Student: The target is an HMA domain-containing protein from unclassified Acidobacteriota: MSRFTHLLATLGFRRVVPGREEMTATALLADREFLVPNMVCEGCAEKIAGALTSMPGVREITSKVAKKRIRVRYEPGKVQEHQLKDALTKIGFTALDAPENT

The starting nanobody, numbered sequentially along its chain, is: QVQLQESGGGLVQAGGSLRLSCAASGSIYRINGMGWYRQAPGKQRELVAAIYSKGTTHYANSVKGRFTISRDNAANTVYLQMNSLKPEDTAVYYCNVFALDSPYYGLRYWGQGTQVTVSS

Modelled complex:
Amino acid sequence: MSRFTHLLATLGFRRVVPGREEMTATALLADREFLVPNMVCEGCAEKIAGALTSMPGVREITSKVAKKRIRVRYEPGKVQEHQLKDALTKIGFTALDAPENT
Amino acid sequence: QVQLQESGGGLVQAGGSLRLSCAASGSIYRINGMGWYRQAPGKQRELVAAIYSKGTTHYANSVKGRFTISRDNAANTVYLQMNSLKPEDTAVYYCNVFALDSPYYGLRYWGQGTQVTVSS
Repeated sequence: MSRFTHLLATLGFRRVVPGREEMTATALLADREFLVPNMVCEGCAEKIAGALTSMPGVREITSKVAKKRIRVRYEPGKVQEHQLKDALTKIGFTALDAPENT
Repeated sequence: QVQLQESGGGLVQAGGSLRLSCAASGSIYRINGMGWYRQAPGKQRELVAAIYSKGTTHYANSVKGRFTISRDNAANTVYLQMNSLKPEDTAVYYCNVFALDSPYYGLRYWGQGTQVTVSS
């Protein structure tokens, strides 16, 4: 067992176990960052998190209000990128592509 | 860091009742949603019931009228009352919680699962 597996546990990443420990699915997650120009306050970030929570494939959400960015980690087998964008549009937020290398 | 403590599973006769509980503890700013999923052998995991922070509930069609989800906000605990149990309800039931540790960061947590077995 590698030291990296141990380090992840010590950082507080408690993983879901769908009946098998090797089925944590962390290696199969998509990781996307979106620019959300009209996310202007903490309340906006909370509303965005609320909209994405109803999609079971969404695993992790990070919001940086000052930079107008959200980061979403999700299971691509359960939810697609366009569904994330559509969910935000329904509650009045625009999500634009924000590739990590830019 | 959120920990989930599940309880209430077991063996029950058809027509019987069980109540599942799941308590969330740890560093919690807000819980956006809590719910229960189940997985029977050889089947995909399916949503059973969910309850959201505004009190809205959702149920799978197969359990409507028999199962009731509720939560105790002060204890960060979700309950699933399962009545009129049938053998096809036999599965491992998983608590699911989406919790924020700040306005800026949220993570989905799953319980370890509790076995529910309904005998005929």

Where does it sit?

Tutor: Against the target's helix from Glu42 to Thr53, the loop around Pro56, and the strand from Arg59 to Ser63, which pairs with the binder's CDR3 backbone. Every structure and outcome here is a model's prediction, not a measurement.

Student: The first mutant combines Asn32Ser in CDR1 with Phe98Tyr in CDR3. Asn32 hydrogen-bonds to target Thr53, and Phe98 rests against Thr53 and Ile61.

Tutor: It ranks far lower than the start. The model cannot place it reliably, and either substitution could be responsible.

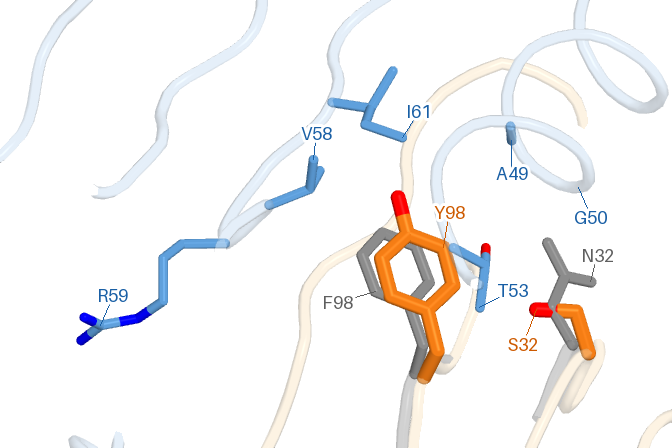
Phe98Tyr and Asn32Ser overlaid on the earlier pose near Thr53 and Ile61, with old side chains gray, new ones orange and target residues blue. Throughout, dashed lines are the polar contacts of just the one model drawn; the text follows the consensus of the predictions, so the two can differ.

Student: And Phe98Tyr alone, against those same partners?

Tutor: Also far lower, with no dependable pose. The added hydroxyl probably suits this largely nonpolar patch poorly.

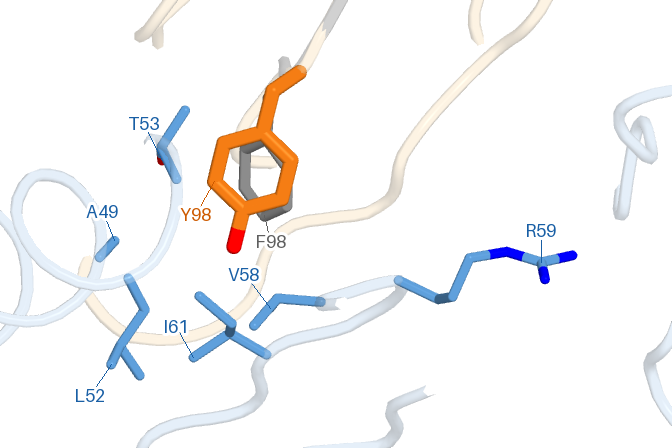
Phe98Tyr overlaid on the earlier pose, near target Thr53, Val58 and Ile61.

Student: What about Tyr52Phe with Tyr109Ser? Tyr52, in CDR2, touches target Ser54; Tyr109, in CDR3, has no steady partner.

Tutor: Predicted affinity is much lower. The placement is too uncertain to show why.

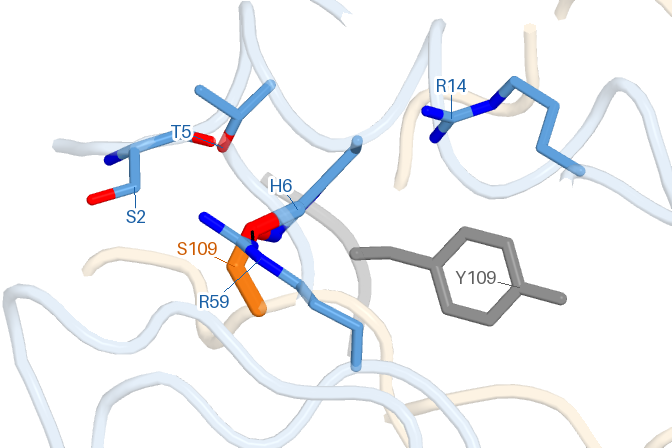
Tyr109Ser, with target His6, Arg14 and Arg59.

Student: Gly33Trp with Gly106Tyr? Gly33 grazes target Thr53, and Gly106 makes a backbone hydrogen bond with Ile61.

Tutor: This comes out far behind in the prediction, without a trustworthy pose. One or both large rings may lack room.

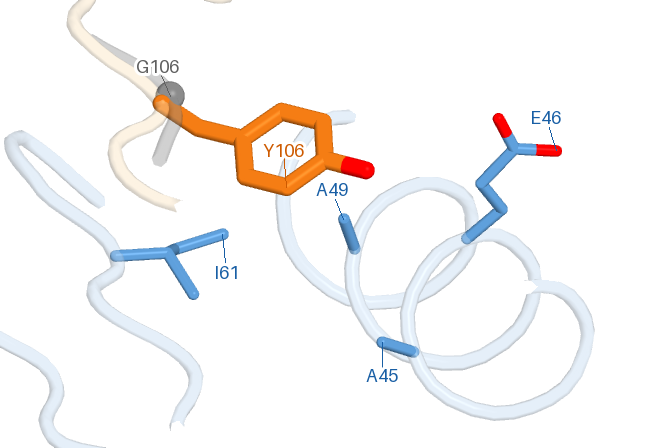
Gly106Tyr, with target Ala45, Ala49 and Ile61.

Student: Tyr104Leu? This CDR3 tyrosine hydrogen-bonds to target Glu42, touches Ser63 and Val65, and pairs with Ser63's backbone.

Tutor: The modelled interface improves, making this the running best. The pose shifts, and leucine lies against Ser63, keeping the backbone bond. The bond to Glu42 seems dispensable; a more compact hydrophobic group may fit better.

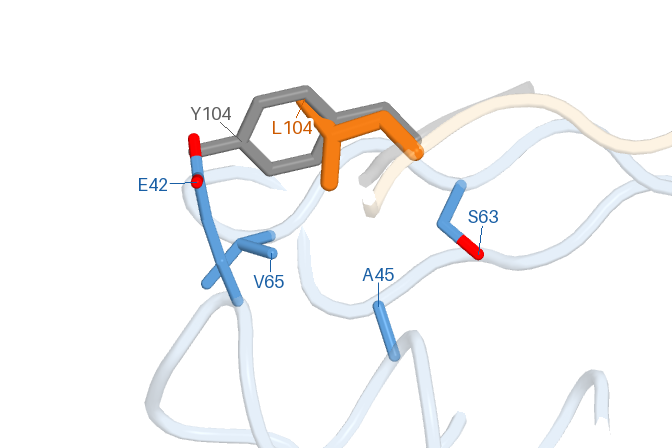
Tyr104Leu, with target Glu42, Ser63 and Val65.

Student: On top of that, Tyr105Arg and Leu107Arg? Both originals touch target Glu60, Tyr105 with a hydrogen bond, and Tyr105 also covers Thr62.

Tutor: The mutant ranks far lower. Arg107 forms salt bridges with target Glu21 and Glu60, but Arg105 only skims the strand, and binder Tyr37 and Pro103 lose contacts as the pose moves. Those losses may outweigh the charge pairing.

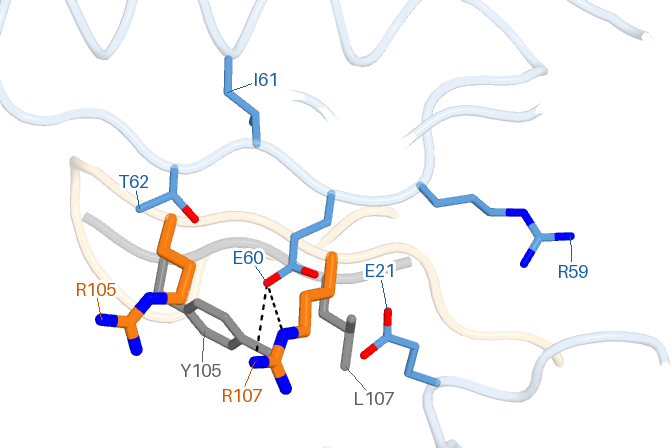
Leu107Arg and Tyr105Arg near target Glu21, Glu60 and Thr62, with the old binder overlaid on the new pose.

Student: Suppose Leu107Arg, beside Glu60, comes with Arg30Lys. Arg30 forms a salt bridge with target Glu46.

Tutor: That is expected to be a stronger binder, and both substitutions join the running best. Lys30 keeps the bridge and Arg107 leans on Glu60, while a shift takes binder Pro103 off Glu46. Positive charge plausibly suits both acidic partners, but the credit cannot be divided.

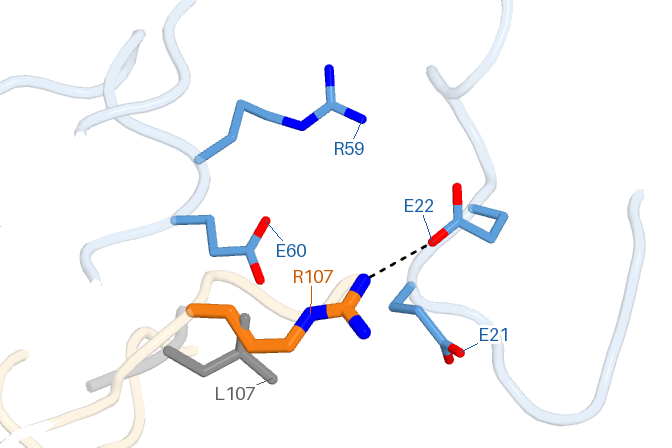
Leu107Arg, with target Glu21, Arg59 and Glu60.

Student: Gly33Leu with Leu104Gly? Gly33 brushes target Thr53; Leu104 now touches Glu42 and bonds to Ser63's backbone.

Tutor: It ranks lower. In a shifted pose, Leu33 settles against Thr53, while Gly104 retains only the backbone bond. The missing side chain may cost more than the new one adds.

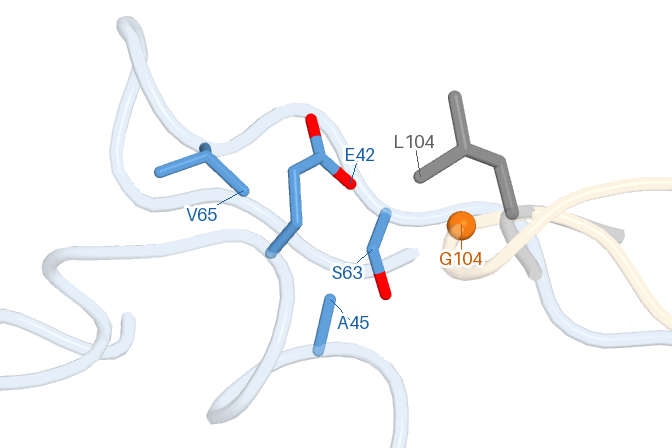
Leu104Gly, with target Glu42, Ser63 and Val65.

Student: And Leu104Lys, where leucine meets target Glu42?

Tutor: The modelled interface deteriorates sharply. Yet in the shifted pose lysine forms a salt bridge with Glu42, touches Val65 and keeps the Ser63 bond. The contacts don't explain the drop.

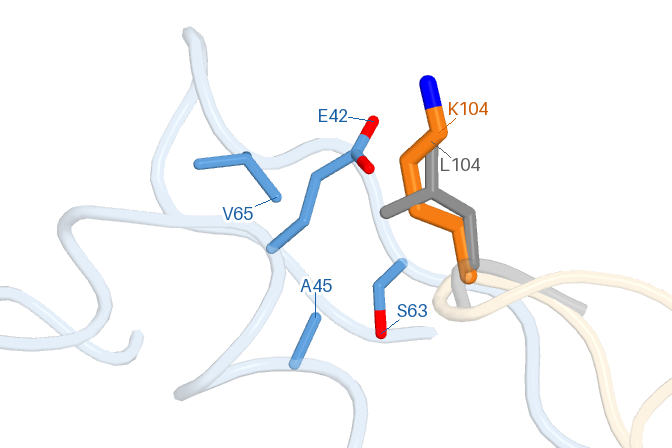
Leu104Lys, with target Glu42, Ser63 and Val65.

Student: What if Leu104Gly alone removes the side chain facing Glu42?

Tutor: That falls far behind in the prediction. The backbone bond survives, but binder Asn32 loses its packing with target Thr53, and Phe98 with Val58. Glycine may loosen the loop. Since the drop is smaller with Gly33Leu included, Leu33 appears to help there.

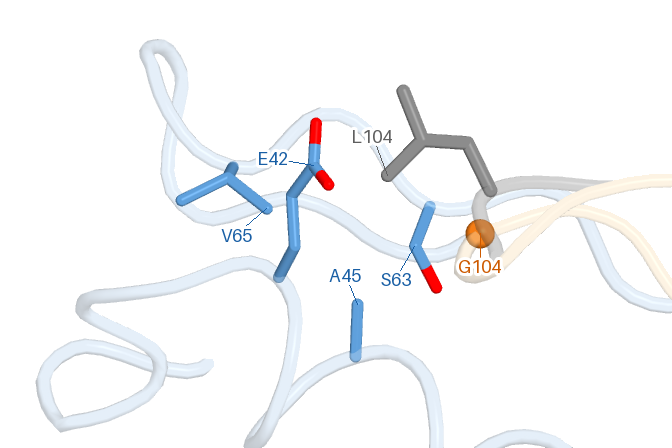
Leu104Gly, with target Glu42, Ala45 and Ser63.

Student: Leu104Glu, at that same Glu42 contact?

Tutor: Predicted affinity is much lower. The pose moves, and Glu104 contacts only target Ser63. Repulsion from Glu42 is possible, but given lysine's result, either charge seems unwelcome.

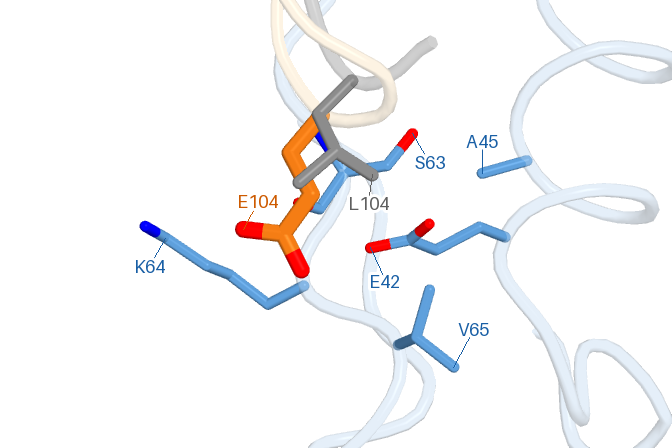
Leu104Glu, with target Glu42, Ser63 and Lys64.

Student: Lys30Arg with Arg108Asn? Lys30 pairs with target Glu46. Arg108 hydrogen-bonds to the backbone of Thr53, Met55, Pro56 and Val58, and its own backbone pairs with Arg59.

Tutor: It ranks far lower, and no reliable pose emerges. Arg30 is compatible with the starting interface, so suspicion falls on Asn108, probably too short to span that loop.

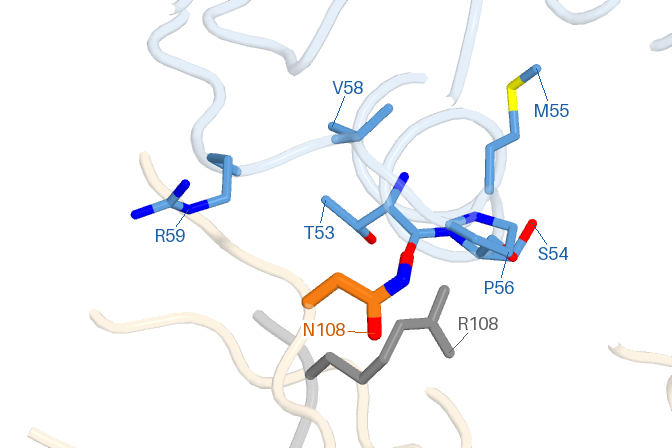
Arg108Asn, with target Thr53, Met55, Pro56 and Val58.

Student: Lys30Asp with Tyr105Arg, replacing the partners of target Glu46 and of Glu60 and Thr62?

Tutor: A much weaker binder is expected. Asp30 has no steady contact and Arg105 hardly reaches the strand, although the shifted pose adds contacts, including a bridge from binder Arg107 to Glu60. An acid facing Glu46 is a likely liability.

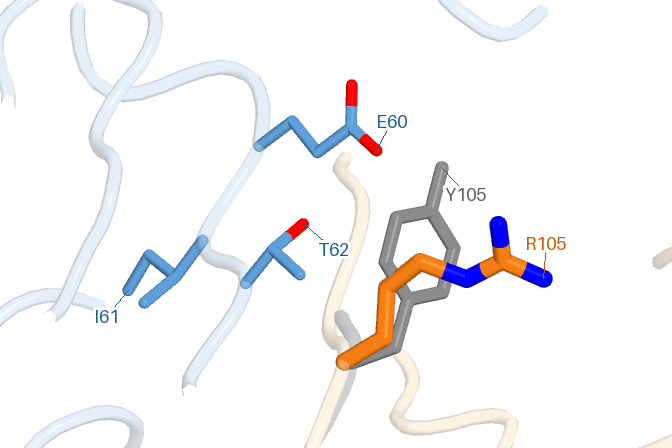
Tyr105Arg, with target Glu60, Ile61 and Thr62.

Student: Arg107Met with Tyr109Thr? Arg107 lies against target Glu60, and Tyr109 has no lasting contact.

Tutor: The modelled interface deteriorates greatly. The nanobody docks differently, with neither new residue holding the target. Tyr109 might support the loop's shape, but its role isn't isolated.

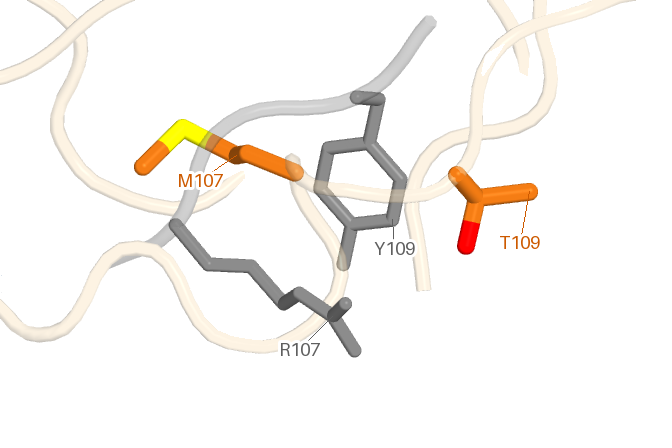
Arg107Met and Tyr109Thr, with the old binder overlaid on the new pose and no target residue close enough to draw.

Student: Asn32Tyr with Gly33Leu? Asn32 hydrogen-bonds to target Thr53, which Gly33 just brushes.

Tutor: This ranks far lower. Leu33 meets Thr53, but Tyr32 loses the hydrogen bond and only grazes the helix at Glu46, Ala49 and Gly50. The tyrosine is the likelier cause.

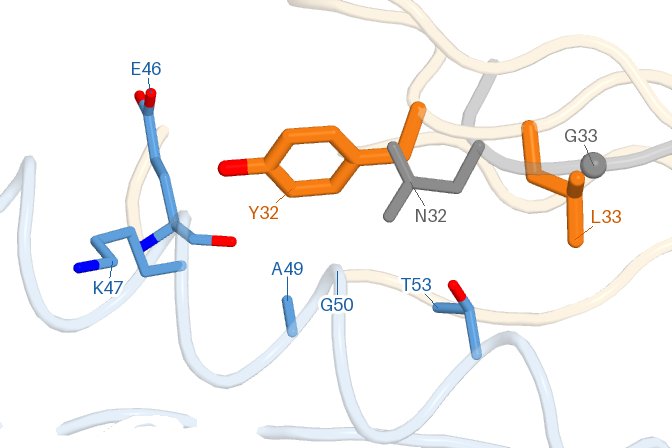
Asn32Tyr and Gly33Leu, with target Glu46, Gly50 and Thr53.

Student: Pro103Lys with Tyr109His? Pro103 touches target Glu42, while Tyr109 has no regular partner.

Tutor: It comes out far behind in the prediction. Lys103 merely skims target Ser63, His109 finds no partner, and binder Tyr105 slips off Thr62. Losing proline's rigidity may contribute to the shifted pose.

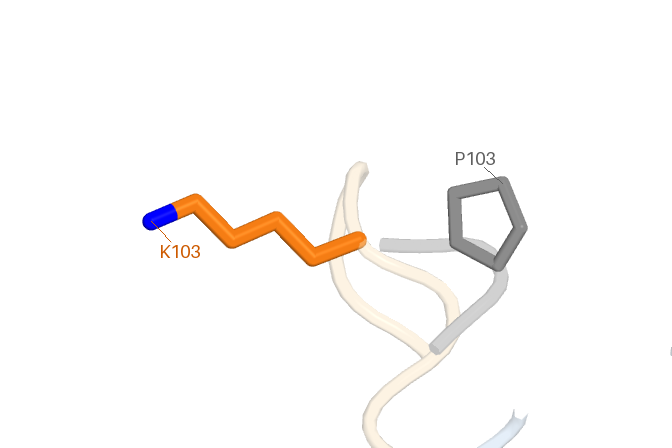
Pro103Lys, with the old binder overlaid on the new pose and no target residue close enough to draw.

Student: And Pro103Lys with Arg108Gln, changing the Glu42 contact and the grip on the target's Pro56 loop?

Tutor: Predicted affinity is far lower, and the placement is unreliable. Glutamine lacks arginine's reach and array of hydrogen-bond donors, though Lys103 could also be responsible.

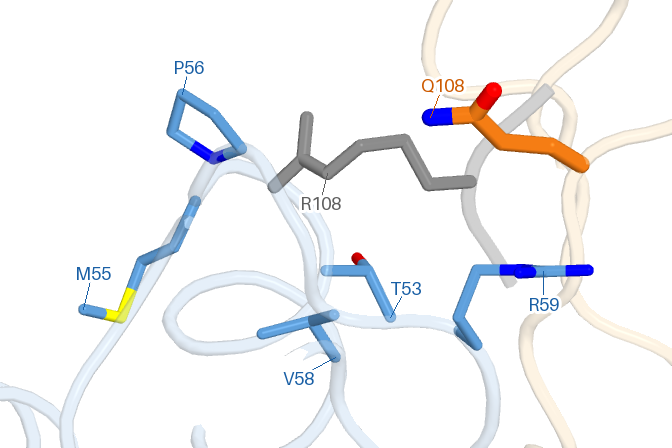
Arg108Gln, with target Thr53, Met55, Pro56 and Val58.

Student: Leu104Tyr, restoring the original residue where leucine touches target Glu42?

Tutor: It ranks lower. Tyrosine regains the Glu42 hydrogen bond and the Val65 contact, so extra contacts are no guarantee. Leucine's size and shape seem preferable.

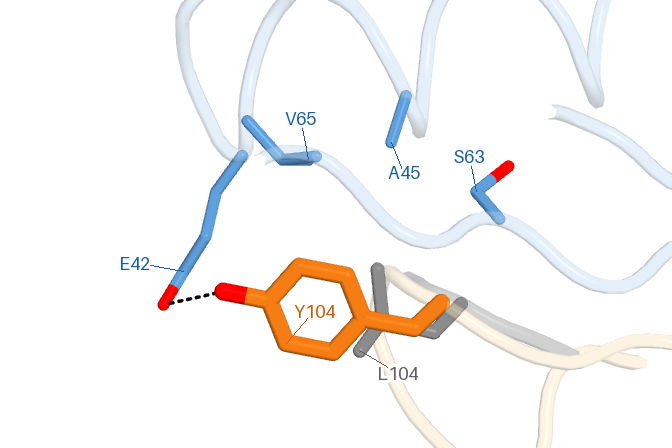
Leu104Tyr, with target Glu42, Ser63 and Val65.

Student: Gly33Leu with Tyr105Arg? Gly33 is in faint contact with target Thr53; Tyr105 bonds to Glu60 and covers Thr62.

Tutor: The modelled interface improves, and both substitutions enter the running best. Leu33 sits against Thr53 and Arg105 against Thr62. As the pose shifts, binder Leu100 gains target Glu46, while Phe98 leaves Val58 and Ile61, and Pro103 leaves Glu42. Leu33 may fill a gap by the helix, but neither substitution is tested alone.

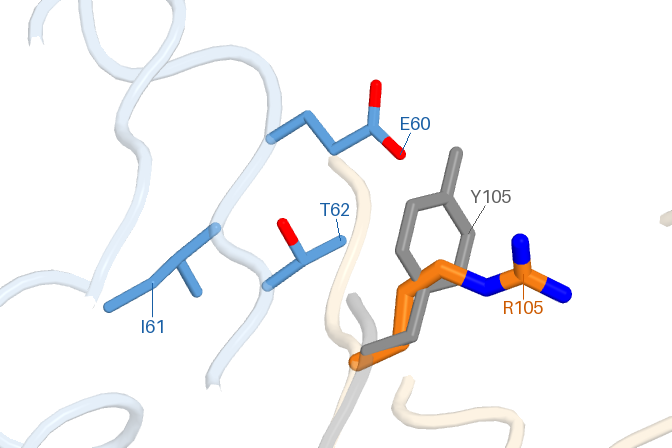
Tyr105Arg, with target Glu60, Ile61 and Thr62.

Student: Which design is best overall?

Tutor: That one, carrying Arg30Lys, Gly33Leu, Tyr104Leu, Tyr105Arg and Leu107Arg. It ranks far higher than the start, with a confidently predicted interface: QVQLQESGGGLVQAGGSLRLSCAASGSIYKINLMGWYRQAPGKQRELVAAIYSKGTTHYANSVKGRFTISRDNAANTVYLQMNSLKPEDTAVYYCNVFALDSPLRGRRYWGQGTQVTVSS

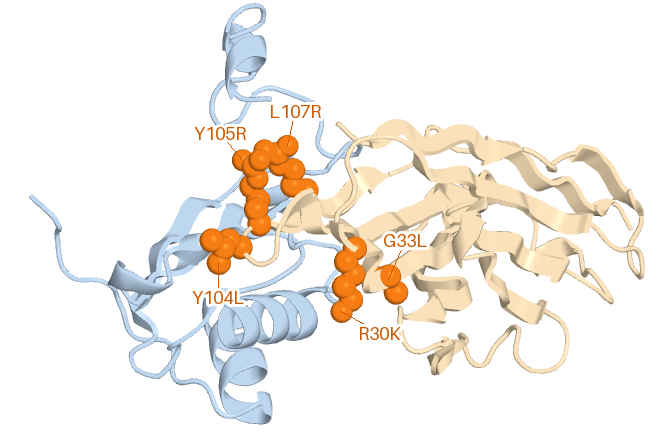
The final complex, with the target pale blue, the binder pale orange and side chains that differ from the start as orange spheres.

Student: So what does this target want from a binder?

Tutor: The predictions favor a CDR3 whose backbone, at positions 104, 106 and 108, pairs with target Ser63, Ile61 and Arg59, with binder Arg108 reaching into the Pro56 loop. At binder position 104 they prefer a medium hydrophobic side chain, leucine, over tyrosine and especially over glycine, lysine or glutamate. Positive residues at binder positions 30 and 107 suit target Glu46 and Glu60. Around target Thr53, they favor Asn32 for hydrogen bonding, with Leu33 and Phe98 for packing. Arg105 comes out ahead only alongside Leu33.

They disfavor a hydroxyl on Phe98. On the less certain evidence of paired substitutions, also avoid shortening Arg108, putting an acid at 30, replacing Pro103 or Tyr109, and adding large rings at binder positions 32, 33 or 106.